Engineer: The target is a GIY-YIG domain-containing protein from Planctomycetota.

Target sequence: MSRRTRRLHHRIYVVELDPAVRRERRFIRQNRYTKPGQTCLYVGSTGLDPLIRYANHLRGHKGCPLVRRHAIRLRPDLFADFPAMTWADAVATEEAWAKELREAGYAVYQH

Starting minibinder: NIEETEQIADDIYDELRDAFDEIREDLDEEAEAAGASPEEIREMRRAVRALERAIGDALEEMFERMLEELEQ

Folding the sequences together gives this model.
């Protein structure tokens, strides 16, 4: 009788990206009006431990090519407070959080 | 077994995320080549995200039923 609890296991994570990512066409499509010196971020979600998902990006086992090529580090300060959530909530939260981070001055590539 | 089913589900969820990320990038590239406005591209992305949410919800419901049966 723990059906609802099992669905609450997806987590938001955020990765800081090297500013060279600003040259990537995928990044430009989401960030047309960036300024030099803005910190660049990737926002995503996973049903895995965010550290495991991050490691998968780095070794090229699935994941986003921009993260593989440009990741500097995870930014737990930007995601640790989010609770575990459902898949649908995670997809919606990625979009909402990316918008908030852009408003806070970051250049964001979102899932 | 229950733990195996949960592991398979998590792997599939991340594969689905990656697949939708590539679908969105392919569609953005095609739309740009076809001259779509930024507004049209945003609408397409919103539609693809809605589909992603619906498919993910359906898949989670399926795995919840499978896990419930295994617990019995």
């Amino acid at each position: 009788m723990s059906r609802r609890t099992r669905r609450l296991h997806h987590r938001i994570y955020v990765v800081e990206l090297d500013p060279a990512v600003r040259r990537e066409r995928r990044f430009i499509r989401q960030n047309r009006y960036t300024k030099p010196g803005q910190t660049c971020l990737y926002v995503g979600s996973t049903g895995l431990d965010p550290l495991i998902r991050y490691a998968n990006h780095l070794r090229g086992h699935k994941g986003c090519p921009l993260v593989r090529r440009h990741a500097i580090r995870l930014r737990p300060d930007l995601f640790a407070d989010f609770p575990a959530m459902t898949w649908a909530d995670a997809v919606a939260t990625e979009e909402a959080w990316a918008k908030e981070l852009r408003e806070a001055g970051y250049a964001v590539y979102q899932h | 077994n229950i733990e195996e089913t949960e592991q398979i589900a998590d792997d599939i969820y991340d594969e689905l995320r990656d697949a939708f990320d590539e679908i969105r990038e392919d569609l953005d590239e095609e739309a740009e080549a076809a001259g779509a406005s930024p507004e049209e591209i945003r609408e397409m992305r919103r539609a693809v995200r809605a589909l992603e949410r619906a498919i993910g919800d359906a898949l989670e419901e399926m795995f919840e039923r499978m896990l419930e049966e295994l617990e019995q």

Analyst: All structures and outcomes here are computed predictions, with no lab measurement behind them.

Engineer: Is the E64N variant an improvement over the starting sequence?

Analyst: No, it's predicted to be on par. In the binder's second helix, E64 lies against target R3 and R7. Asparagine keeps only R7, and binder E60 loses its salt bridge to that arginine, at no evident cost. The parent sequence stays as it is.

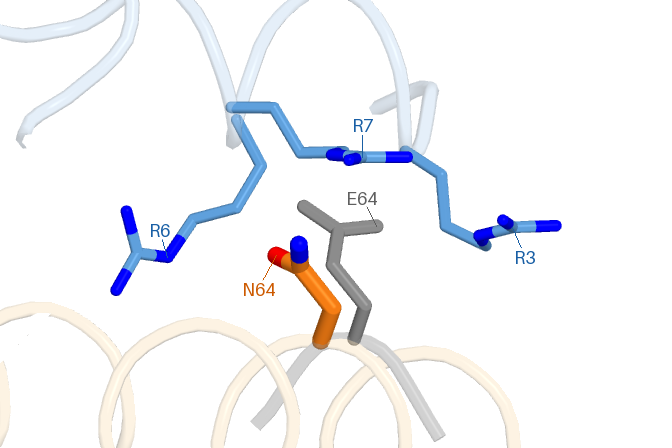
E64N beside target R3, R6 and R7, with the old side chain gray, the new one orange and target residues blue. Dashes in these pictures mark polar contacts in a single prediction; the description keeps to bonds found in a majority of the models.

Engineer: Does E64K make this a better binder?

Analyst: No, it's no different in the predictions. Lysine has no lasting target contact, while binder D10 gains a salt bridge to target R7. The negative charge at 64 seems dispensable in this parent.

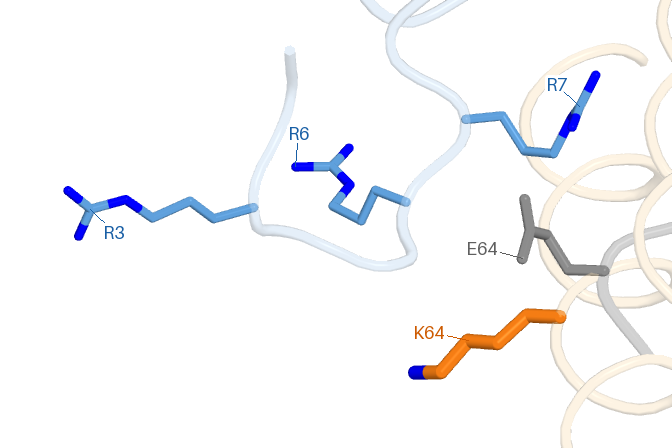
E64K with target R3, R6 and R7.

Engineer: Consider E25A with E71Y. Do they raise, lower or preserve binding?

Analyst: They preserve predicted binding. In the first helix, alanine still touches target R26 but gives up a salt bridge to R29 and a hydrogen bond to Y109. Tyrosine, near the binder's end, loses the bridge to target R6. The contacts don't explain why these losses are tolerated.

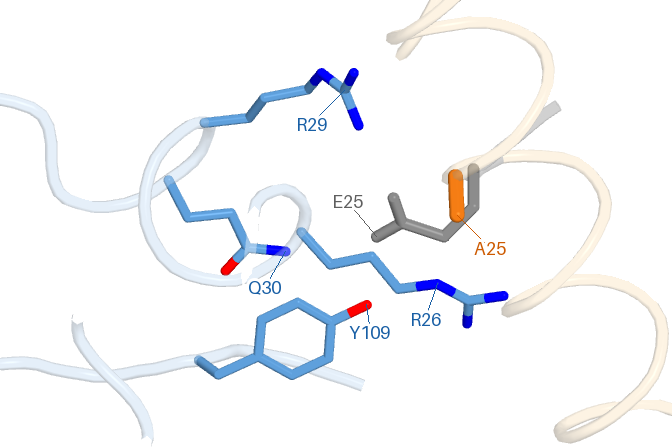
E25A with target R26, R29 and Y109.

Engineer: Following E64R, how does the binder compare with the parent sequence?

Analyst: It's expected to bind comparably. Position 64 moves from target R3 and R7 to R4, and binder E71 switches its salt bridge from target R6 to R4. This arginine-rich stretch appears to offer alternative partners.

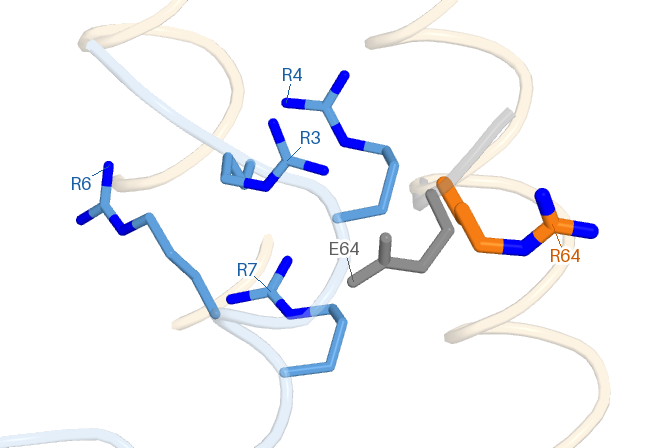
E64R with target R3, R4, R6 and R7.

Engineer: Is the E68Q variant an improvement?

Analyst: No, modelled binding is about level, so the starting sequence remains the parent. Neutral glutamine, late in the second helix, loses the salt bridge to target R3, suggesting that this pairing adds little here.

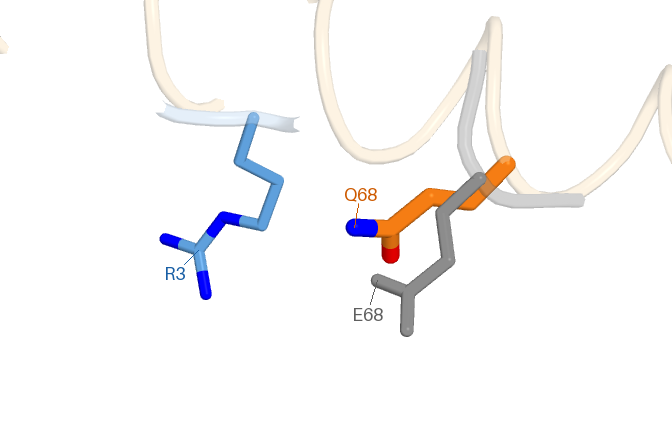
E68Q with target R3.

Engineer: Do E6R and D14S together make a better binder?

Analyst: Yes, a far better one by prediction, and this becomes the parent sequence. Both sit in the first helix. Binder position 6 trades a salt bridge with target R6 for a hydrogen bond to its backbone and contact with target H9. At 14, the smaller serine leaves target T46 and L48, hydrogen bonds to target R53 and touches K62.

Binder D10 now hydrogen bonds to target T46 and the G47 backbone, and binder D11 to target H61. Serine may make room for D10, but neither mutation can be credited alone.

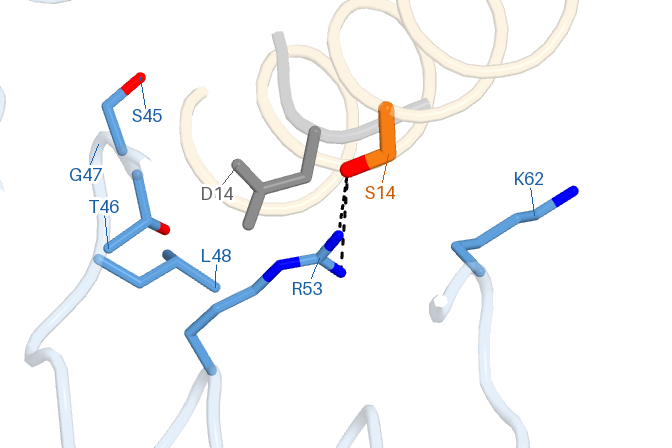
D14S with target T46, G47, L48, R53 and K62.

Engineer: Consider E68D. Does it raise, lower or preserve binding?

Analyst: It lowers predicted binding sharply. Aspartate keeps the salt bridge to target R3 and adds one to target R6, yet binder D10 loses its hydrogen bond to target T46. Perhaps the shorter side chain reaches its partners by shifting the binder.

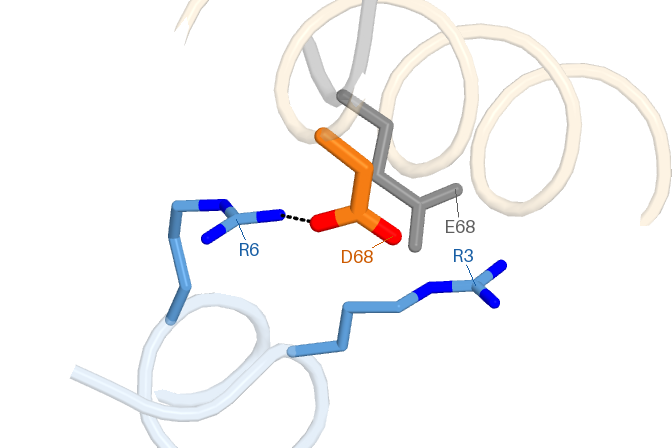
E68D with target R3 and R6.

Engineer: Following D10E and E64N, how does the binder compare with the parent?

Analyst: It's predicted to bind much worse. Glutamate at 10 keeps the bond to the target's G47 backbone but loses T46, while asparagine at 64 loses a salt bridge to target R6. This variant can't separate their effects.

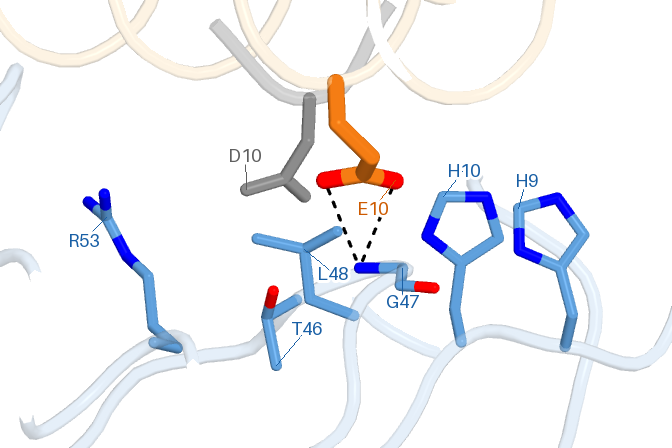
D10E with target T46, G47 and L48.

Engineer: Is the variant with Y13F and R42A an improvement?

Analyst: No, it's a large predicted step backward. Phenylalanine in the first helix still rests against target H10 and W87, and position 42 in the second has no stable target contact either way. Salt bridges to target R6, R26 and R29 vanish elsewhere, but the local contacts don't identify a cause.

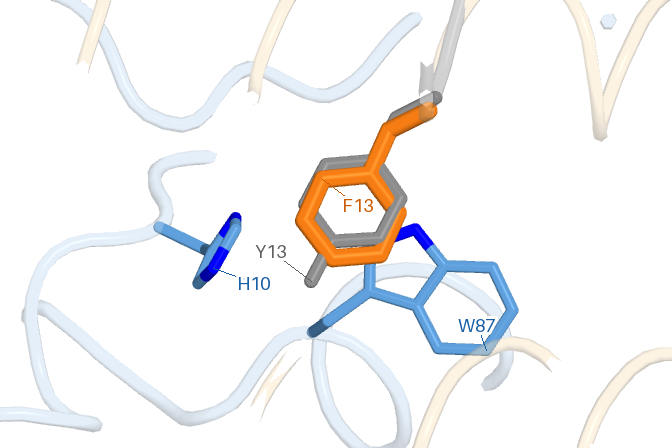
Y13F with target H10 and W87.

Engineer: Does D10E alone make a better binder?

Analyst: No, a much worse one in the model. Glutamate gains a hydrogen bond to target H9 but again loses T46, and binder D11 no longer nestles against target H61. The charge is unchanged, so the extra methylene probably fits poorly beside target T46, G47 and L48.

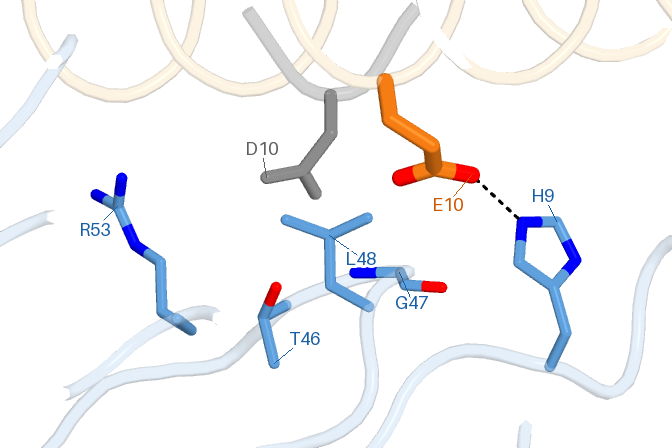
D10E with target H9, T46, G47 and L48.

Engineer: Consider D57N. Is binding raised, lowered or preserved?

Analyst: Lowered, by prediction. Either residue at this second-helix position only grazes target W87 and A88, though binder R49 loses its salt bridge to target E95. Removing a negative charge may also weaken attraction to this arginine-rich target.

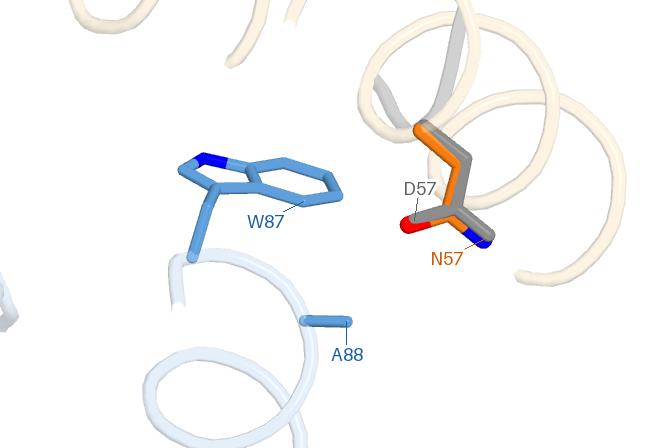
D57N with target W87 and A88.

Engineer: Following D21E, how does binding compare with the parent?

Analyst: It's computed to be far worse. In the first helix, D21 hydrogen bonds to H111, the target's last residue. The longer glutamate bonds to target Y109 instead, and binder R49 loses its hold on the H111 backbone. Y109 seems a poor substitute.

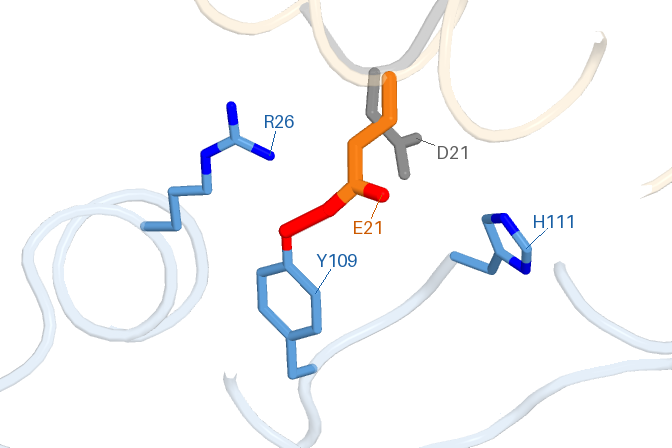
D21E with target R26, Y109 and H111.

Engineer: Is D10E combined with E68D an improvement?

Analyst: No, it's a predicted step backward. Position 10 again loses target T46, while 68 exchanges target R3 for salt bridges to R4 and R7. The drop is smaller than with either mutation alone, so their effects don't simply add.

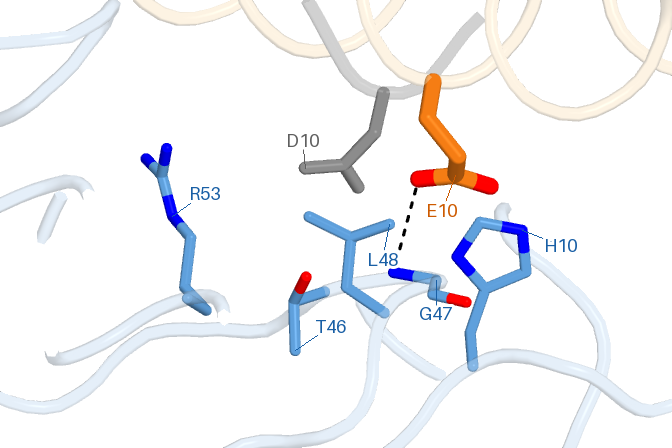
D10E with target H10, T46, G47 and L48.

Engineer: Does R53L make this a better binder?

Analyst: Yes, it's predicted to, and it joins the parent sequence. In the binder's second helix, arginine lay against target W87 and A88. Leucine keeps both and adds V91. A nonpolar side chain plausibly suits this hydrophobic patch better than a charged one. Binder E60 also gains a hydrogen bond to target H10.

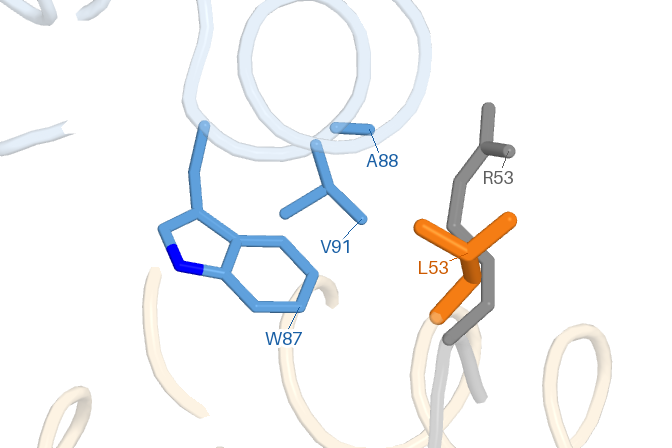
Binder R53L with target W87, A88 and V91.

Engineer: Consider R49E with E60R. Do they raise, lower or preserve binding?

Analyst: They greatly lower expected binding. In the parent's second helix, R49 pairs with target E95 and the H111 backbone, and E60 with target R7 and H10. The variant can't be placed reliably, so its contacts are unknown. Each reversal would bring like charges together, which may explain the result.

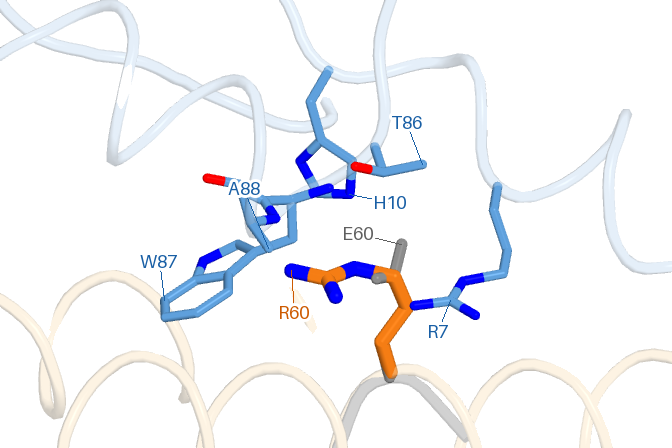
E60R laid onto the parent's pose, with target R7, H10 and W87.

Engineer: Following E52L, how does the binder compare with the parent?

Analyst: It's modelled to bind far worse. E52, in the second helix, only brushes target W87. Leucine settles against that ring, but binder L16 loses its own contact with it, and binder D21 loses target H111. The new hydrophobic contact may displace more useful ones.

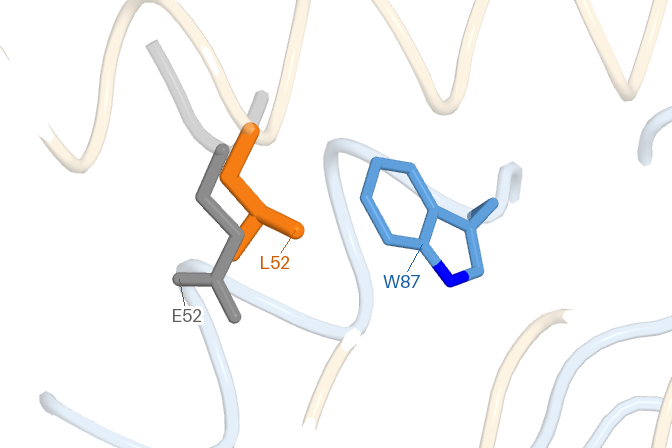
E52L with target W87.

Engineer: Is the E52D variant an improvement?

Analyst: No, it's a big step backward in predicted binding. Aspartate also just skims target W87, while binder D21 and R49 lose their hydrogen bonds to target H111. Taken with leucine, this suggests that glutamate's length and charge both support the interface indirectly.

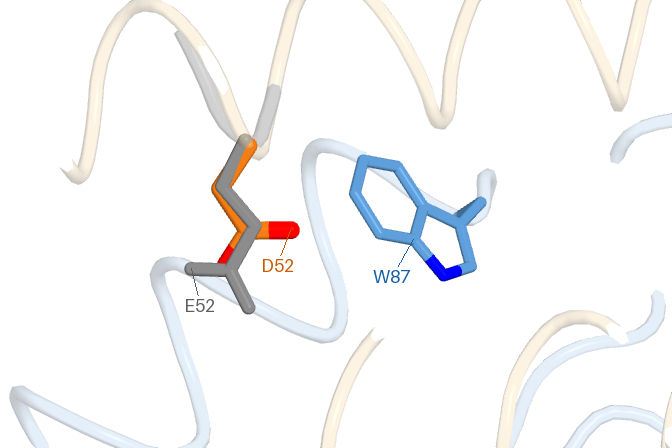
E52D with target W87.

Engineer: Which design comes out best overall?

Analyst: The one carrying E6R, D14S and R53L. It's predicted to bind far better than the start, with a confidently modelled interface.

Final sequence: NIEETRQIADDIYSELRDAFDEIREDLDEEAEAAGASPEEIREMRRAVRALELAIGDALEEMFERMLEELEQ

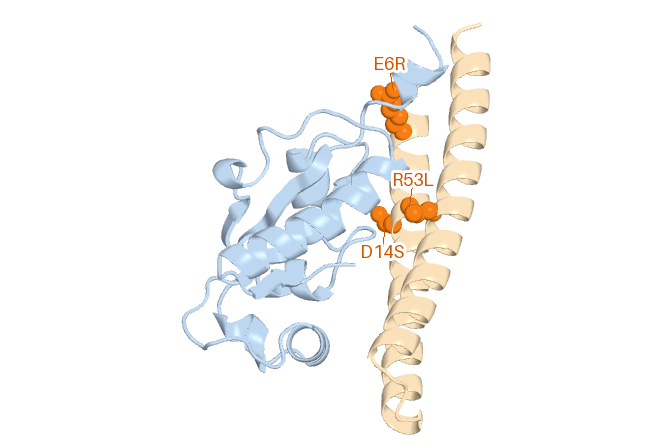
The final complex, with the target pale blue, the binder pale orange and the side chains changed from the start as orange spheres.

Engineer: What does this target want from a binder?

Analyst: The predictions favor aromatic and aliphatic side chains around target W87, supplied by binder Y13, L16 and L53. They favor short polar residues along the first helix: D10 for target T46 and G47, D11 for target H61, and D21 for target H111. Binder R6 and S14 are supported only as a pair.

Binder R17 and R49 meet target E94 and E95, while acids such as binder D57 and E60 meet target R7. More glutamates line the target's other arginines, although binder positions 25, 64, 68 and 71 tolerated the substitutions made in the starting sequence.

The predictions argue against reversing the charges at 49 and 60 together, neutralizing 57, placing leucine at 52, or combining Y13F with R42A. They also warn against treating aspartate and glutamate as interchangeable: in the improved designs, binder positions 10 and 21 favor the shorter acid, and 52 and 68 the longer.